User: The target is a putative penicillin-binding protein 2 from a Candidatus Lokiarchaeota archaeon, possibly just one domain of it.

Its sequence is: MGLYTKIEERISKQFSIFQLMTVLGIGASNVRLARNLLKQFHRQGYIKRISKNMYEKVESTDVAPQIESKSKKNLKKKEKRSSSKTKGKKSEEEPKQIPLTKLNRLGKKTEEKFNALGINSVNDLIKETPSDLAKLISGVSKDSIKEWIEEGKKLLK

The starting design, an 81-residue minibinder, is: SEEEQEAKYEELMRKLDEVEVKMHFIARRGKLTREKAEEFMRELREIFEREAKKLSPKNRAQAREFYEDIMEFLEDWLRRQ

The predicted pose of the binder on its target:
Amino acid sequence: MGLYTKIEERISKQFSIFQLMTVLGIGASNVRLARNLLKQFHRQGYIKRISKNMYEKVESTDVAPQIESKSKKNLKKKEKRSSSKTKGKKSEEEPKQIPLTKLNRLGKKTEEKFNALGINSVNDLIKETPSDLAKLISGVSKDSIKEWIEEGKKLLK
Amino acid sequence: SEEEQEAKYEELMRKLDEVEVKMHFIARRGKLTREKAEEFMRELREIFEREAKKLSPKNRAQAREFYEDIMEFLEDWLRRQ
Repeated sequence: MGLYTKIEERISKQFSIFQLMTVLGIGASNVRLARNLLKQFHRQGYIKRISKNMYEKVESTDVAPQIESKSKKNLKKKEKRSSSKTKGKKSEEEPKQIPLTKLNRLGKKTEEKFNALGINSVNDLIKETPSDLAKLISGVSKDSIKEWIEEGKKLLK
Repeated sequence: SEEEQEAKYEELMRKLDEVEVKMHFIARRGKLTREKAEEFMRELREIFEREAKKLSPKNRAQAREFYEDIMEFLEDWLRRQ
């Protein structure tokens, strides 16, 4: 069992070298150790580098169905299957932007905090991971965000 | 004291890291704007100039490296807009 597997649940989907050091208890003077660990995780395929200090977890969906490559051959069938009319799919993509204040107990001040992160609507919010988002906003709990996301998904249906 | 210097260094690094994490959160989602990027740069500069002068030369140099890396990302991003 490798080190990454032991700490994976304690780091965000996107994380900084400093956040990793905090999780591992590595002091700021030992940043070289943290950089070496990141190089190792990267070589093992666990993470990818976004910038010098920022990294992202790699999703292990290596056998994910590549149905879309088959659908290229089935473009004519897609026209025939236009009768299936996936309006629900297009309706989800069409901008019906629901204000954040439609969510229960989400006030103006909390809305401003979300807006500062580019989360301007319920449509933006439901895409987020509660624990990751809570780390970026003071005064807003992970549990509140989780409830708002669930409520938001219902509003969009 | 060394404890005070380490605490000041850790606090500066935490403040810079917090801004960097927020900036990348926004950028990954395609929501970064020229105005917001410039706001991040002003915030980073103010934090660094205020807090770095309290540090020893060695700690300041290490913090400056982090600060400049973040500023370089933002400058690059702005150039491409």

Where does it sit?

Expert: The binder's first helix runs from target A28 and F18, past M54, to a hydrophobic patch of L117, I119, L133 and L136, bordered by acidic D124 and E128. Its third helix lies beside target K52. All structures and binding effects here are predictions from computer-modelled interfaces, not measurements.

User: What does F to K at position 66, in the binder's third helix, do?

Expert: It brings a large predicted loss, and the mutant cannot be placed reliably on the target. Binder F66 only grazes target N53, so the contacts explain little. A charge may be poorly tolerated near target I17 and V31.

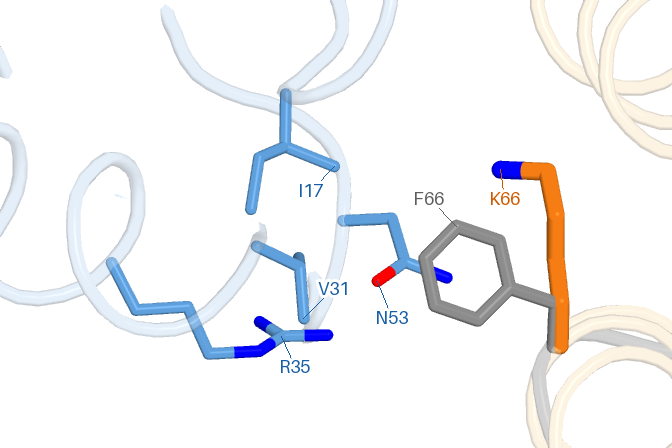
F to K at position 66, overlaid on the earlier pose near target I17, V31, R35 and N53, with the old side chain gray, the new orange and target residues blue. Here and below, any dashes link polar atoms that lie close in one sampled model; the discussion ignores those that don't recur across predictions.

User: And Q to V at position 62, in the same helix?

Expert: Predicted binding is improved, making this the current lead. Binder Q62 has no lasting partner, whereas valine rests against target V31, probably a better match of nonpolar surfaces. Binder D17 and E20 also gain hydrogen bonds to target Q19 and N53, respectively, while binder E10 loses its bond to the target A28 backbone.

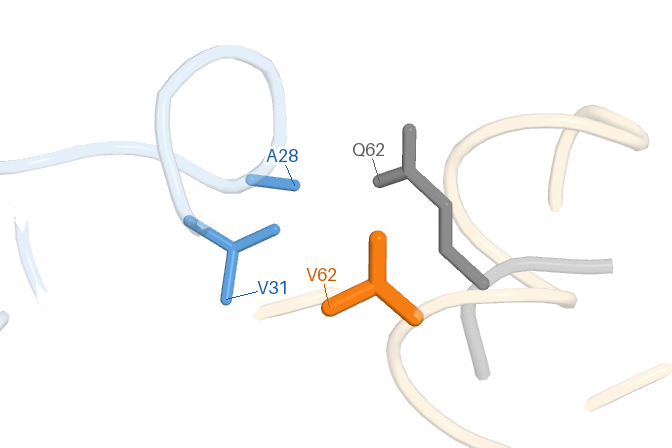
Q to V at position 62, with target A28 and V31.

User: What about Y to V at position 9, R to V at 14, I to W at 26 and F to T at 66?

Expert: The mutant underperforms badly in silico, with no trustworthy pose. In the current lead, binder Y9 meets target A28, R14 meets target F18, I26 meets target L117, and F66 now lies against target I17, F18 and N53. Shrinking three side chains and enlarging another may spoil the fit, but no edit can be singled out.

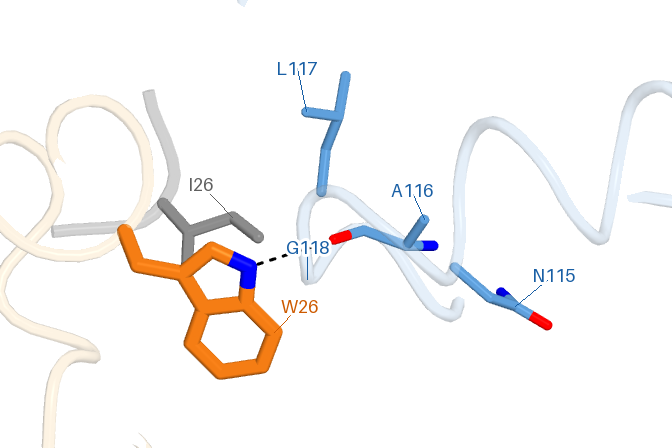
I to W at position 26, with target N115, A116, L117 and G118.

User: Suppose we combine D to Y at position 17, F to Y at 25, R to Y at 29 and E to Q at 65.

Expert: That is predicted to bind far more weakly. Binder Y25 and Y29 both hydrogen-bond to target E128, but position 29 loses its salt bridge there and position 25 leaves target I119. Binder Y17 drops the hydrogen bond to target S16, and Q65 gives up salt bridges to target R35 and K52. The new bonds seem poor compensation.

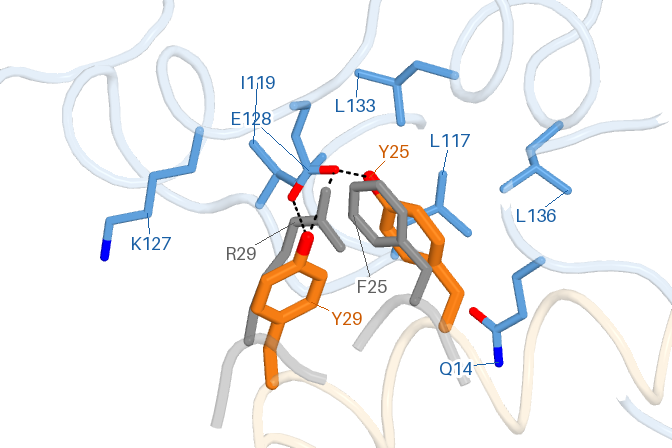
F to Y at position 25 and R to Y at 29, with target Q14, L117, I119, K127, E128, L133 and L136.

User: How does D to N at position 69, in the third helix, fare?

Expert: It is predicted to be helpful and becomes the current lead. Binder D69 hydrogen-bonds to target S51 and the backbone of K52 and N53. Asparagine stays against K52 and N53, bonding only to N53, while binder E72 gains a salt bridge to K52. A neutral amide may be easier to bury against this loop.

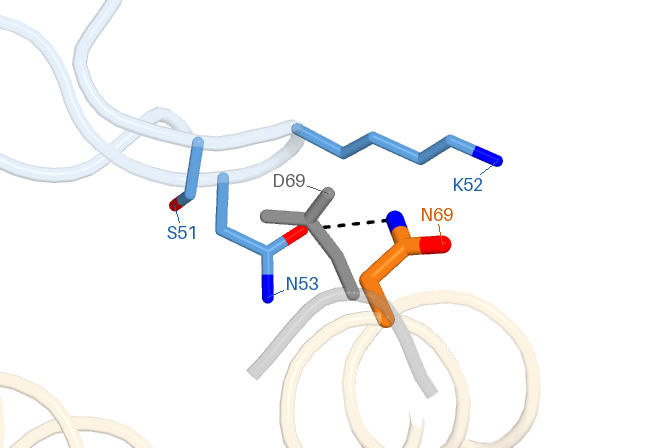
D to N at position 69, with target S51, K52 and N53.

User: What happens with E to D at position 6, F to L at 25, I to V at 26 and N to L at 69?

Expert: Predicted binding is greatly reduced, and no dependable complex emerges. Binder F25 and I26 both cover target L117, with F25 spanning the hydrophobic patch, so smaller replacements may leave gaps. Leucine also cannot reproduce binder N69's hydrogen bond, while E6 has little contact to lose. The individual effects remain unresolved.

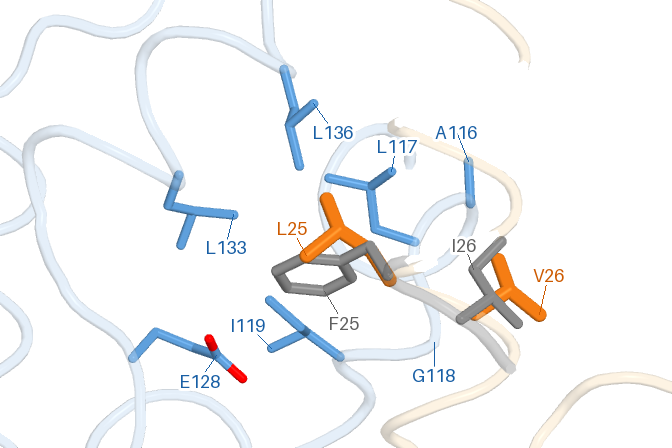
F to L at position 25 and I to V at 26, overlaid on the earlier pose near target L117, I119, L133 and L136.

User: How about Y to W at position 9, E to W at 10, R to K at 28 and K to R at 36?

Expert: This mutant outperforms the current lead in silico and replaces it, carrying all four edits forward. Binder W9 extends the tyrosine's contact with target A28 to M21 and G27. Where binder E10 only skims target F18, W10 lies against F18, T22 and I26.

Binder K28 forms a salt bridge with target E56, whereas R28 sits near the like charge of target K13. Binder R36 hydrogen-bonds to the backbone of target A116, which K36 hardly reaches. Broader nonpolar coverage and better charge pairing may both contribute.

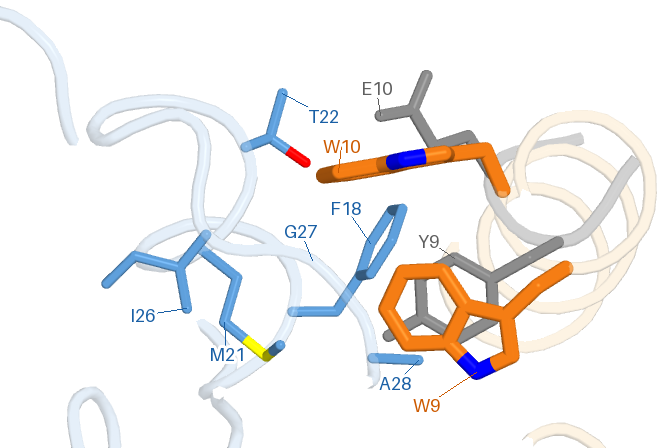
Y to W at position 9 and E to W at 10, with target F18, M21, T22, I26, G27 and A28.

User: And D to Q at position 17, K to P at 22, R to H at 29 and R to V at 36?

Expert: Together they are predicted to be very harmful. Binder Q17 still bonds to target S16, but positions 22, 29 and 36 lose their respective holds on target L117, E128 and A116. Proline may also distort the first helix.

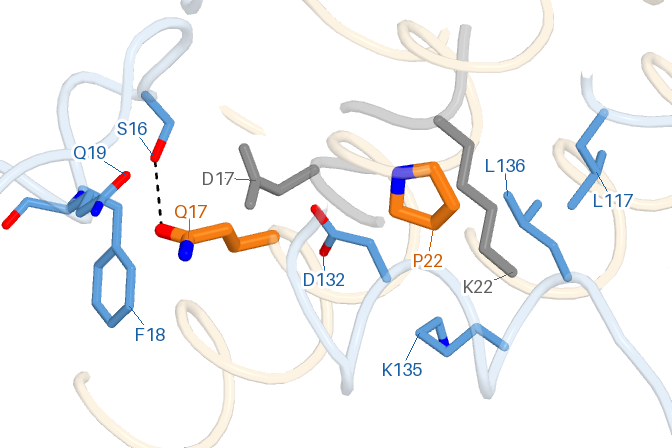
D to Q at position 17 and K to P at 22, with target S16, F18, Q19, L117 and L136.

User: What of W to M at position 9, I to M at 26, F to H at 66 and N to D at 69?

Expert: The result is a predicted loss. Binder M9 keeps none of the tryptophan's contacts, and H66 retains target N53 but leaves I17 and F18. Binder M26 adds target A116, and D69 trades its bond to target N53 for a salt bridge with K52. Lost aromatic packing may outweigh those additions.

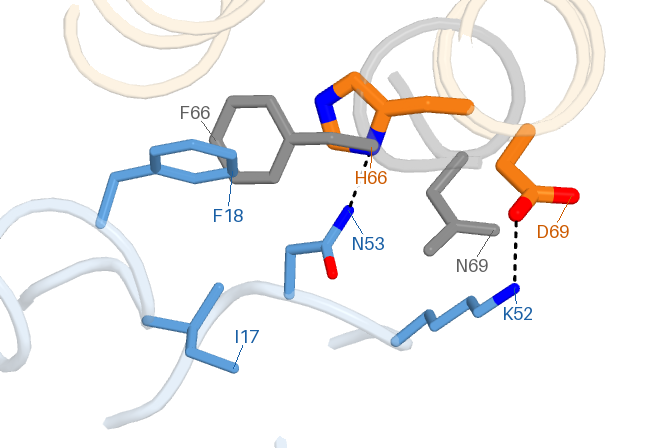
F to H at position 66 and N to D at 69, with target I17, F18, K52 and N53.

User: What does D to H at position 17, in the first helix, do alone?

Expert: Predicted binding is sharply reduced. Histidine keeps the hydrogen bond to target S16 and the contact with F18, and adds Q19, so the contacts do not explain this. Since tyrosine and glutamine also appear in poorly predicted mutants, aspartate's small size or charge may matter.

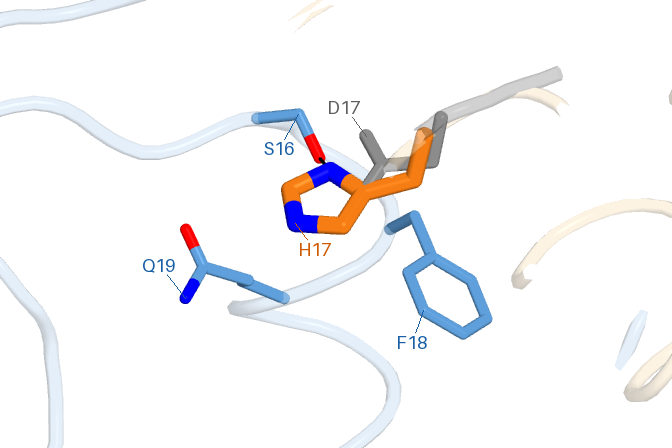
D to H at position 17, with target S16, F18 and Q19.

User: Consider R to I at position 14, K to R at 22, E to F at 65 and F to K at 66.

Expert: These give a large predicted loss, with no credible placement. At stake are binder R14's contact with target F18, K22's with target L117, E65's salt bridge to target R35 and F66's packing. Lysine at 66 is predicted to be very harmful alone in the starting design, so it may suffice here.

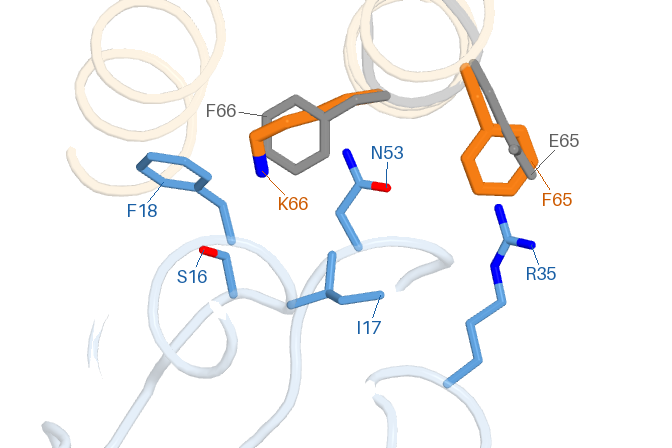
F to K at position 66 and E to F at 65, overlaid on the earlier pose near target S16, I17, F18, R35 and N53.

User: And N to M at position 69?

Expert: It is predicted to bind much more weakly. Methionine still touches target K52 and N53 but loses the hydrogen bond, and binder F66 shifts from target F18 and N53 toward V31. This spot seems to prefer a compact polar group.

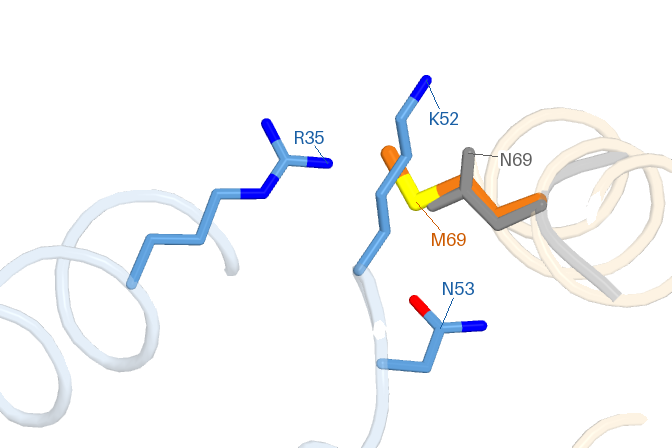
N to M at position 69, with target R35, K52 and N53.

User: What about K to L at position 31, in the loop after the first helix?

Expert: That edit is predicted to be harmful. Binder K31 bonds to the target G118 backbone and pairs with target D124. Leucine can do neither and merely brushes target L117 and G118, which suggests that the charged tip matters.

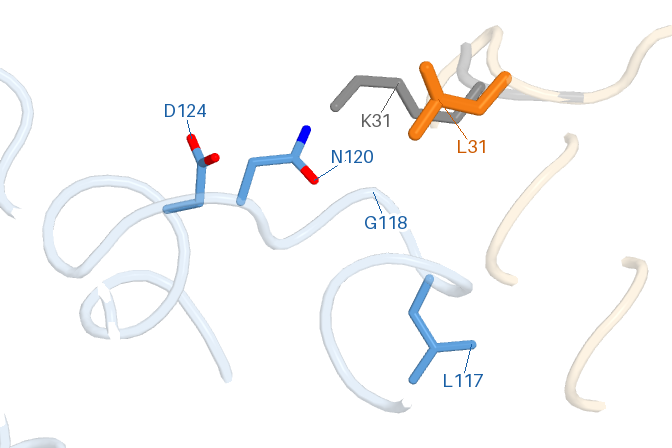
K to L at position 31, with target L117, G118, N120 and D124.

User: How does V to T at position 21, midway along the first helix, compare?

Expert: Predicted binding is essentially unchanged, so valine stays. The similarly shaped threonine keeps the contact with target L136 and adds a hydrogen bond to target Q19, perhaps just repaying the cost of burying its hydroxyl.

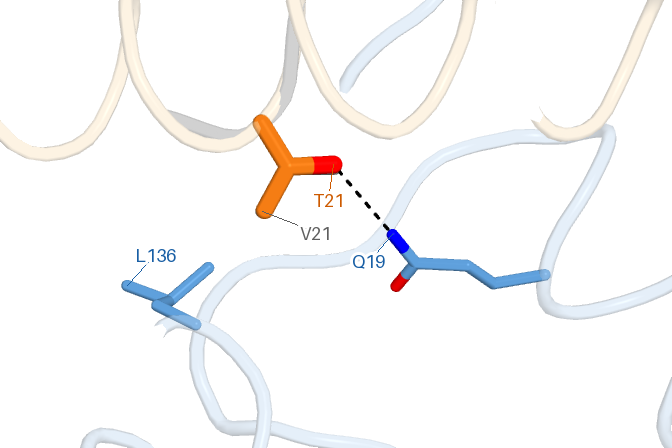
V to T at position 21, with target Q19 and L136.

User: And E to Q at position 72, in the third helix?

Expert: It is predicted to be harmless, though not adopted. The salt bridge to target K52 disappears with nothing replacing it, so that pair probably contributes little.

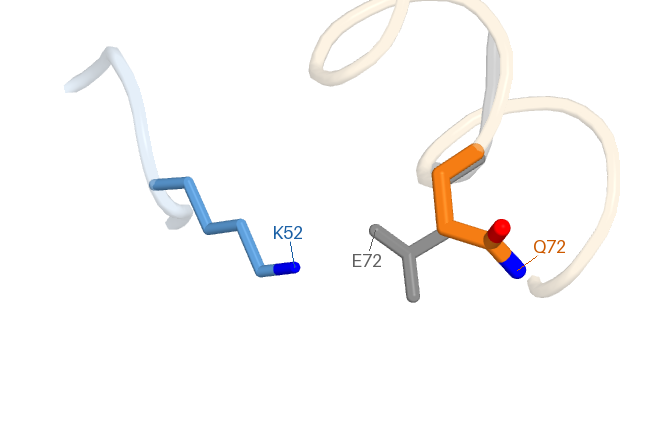
E to Q at position 72, with target K52.

User: What does R to K at position 14, in the first helix, change?

Expert: The mutant performs about the same in silico, and arginine stays. Both side chains rest on target F18, presumably through their long carbon stems.

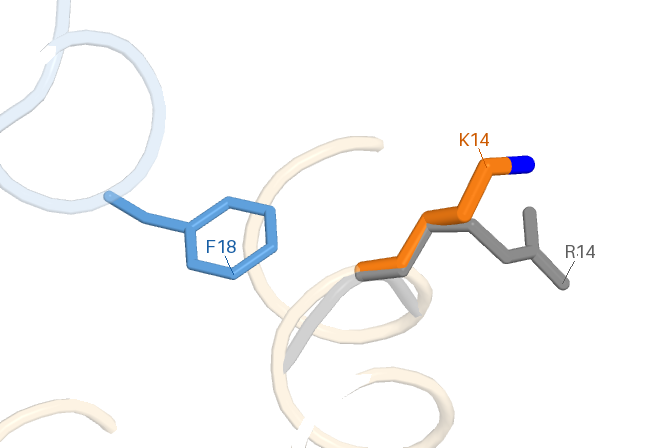
R to K at position 14, with target F18.

User: And R to I at position 29, at that helix's end?

Expert: Predicted binding is reduced. Isoleucine loses the salt bridge to target E128 and finds no other partner. Binder K22 and F25 also leave target L117, and F25 leaves target I119, so the arginine may help seat the helix.

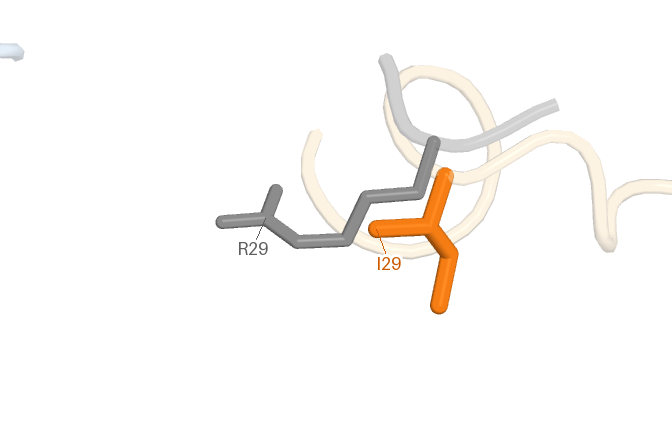
R to I at position 29, with the old binder overlaid on the new pose and no target residue close enough to draw.

User: What about E to A at position 20, in the same helix?

Expert: It is predicted to be neutral, and the current lead stands. Binder E20 bonds to target N53 and lies against M54, while alanine scarcely reaches M54. Those contacts appear dispensable.

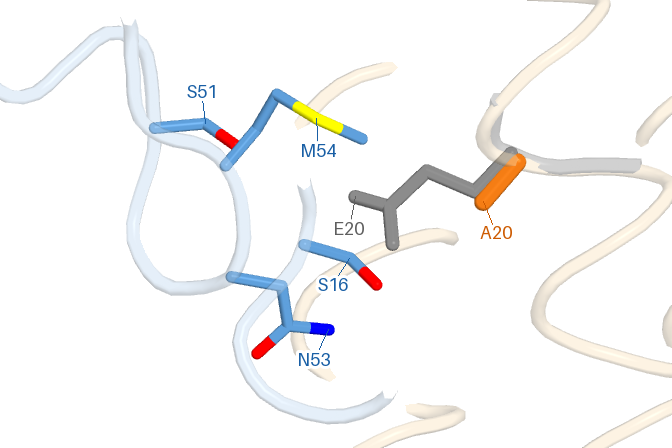
E to A at position 20, with target S16, S51, N53 and M54.

User: How do R to K at position 29, N to K at 59, F to Y at 66 and F to E at 73 fare?

Expert: They underperform the current lead in silico. Binder K29 keeps the salt bridge to target E128 but loses the packing, and K59 settles against target A28. Binder Y66 keeps the phenylalanine's contacts and bonds to target S16, while E73 swaps packing for a hydrogen bond at target S51. These contacts give no clear cause, though burying extra polar groups may be costly.

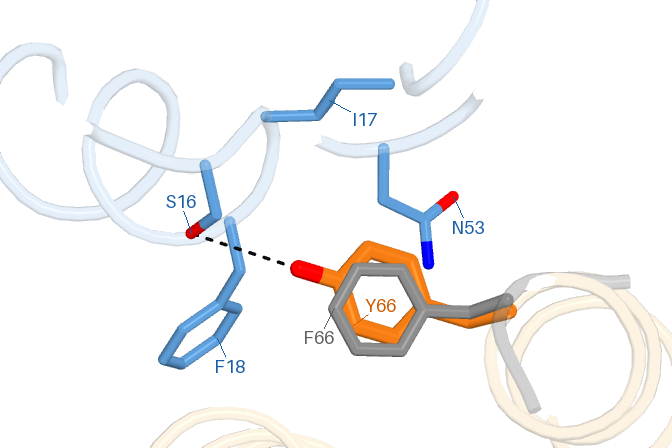
F to Y at position 66, with target S16, I17, F18 and N53.

User: Which design is best overall?

Expert: The one with Y to W at position 9, E to W at 10, R to K at 28, K to R at 36, Q to V at 62 and D to N at 69. It is predicted to bind far more tightly than the start, with a confidently modelled interface.

Its sequence is: SEEEQEAKWWELMRKLDEVEVKMHFIAKRGKLTRERAEEFMRELREIFEREAKKLSPKNRAVAREFYENIMEFLEDWLRRQ

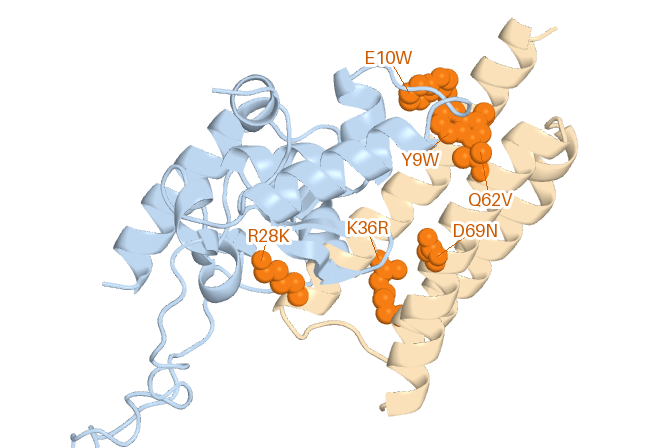
The final complex, with the target pale blue, the binder pale orange and side chains differing from the start as orange spheres.

User: What does this target want from a binder?

Expert: The predictions favor nonpolar packing across the site: binder F25 and I26 at the target L117 patch, F66 against target I17 and F18, and V62 on target V31. Tryptophans at 9 and 10 appear to suit the surface from target F18 to A28, although their benefit, like that of binder K28 and R36, is seen only as a group.

They also favor specific polar partners: binder D17 at target S16, N69 at target N53, and positive R29 and K31 facing target E128 and D124. Binder positions 14, 20, 21 and 72 tolerate the substitutions tried singly. The predictions argue against lysine at 66, histidine at 17, methionine at 69 and nonpolar replacements at 29 or 31, and against assuming that an extra hydrogen bond improves binding.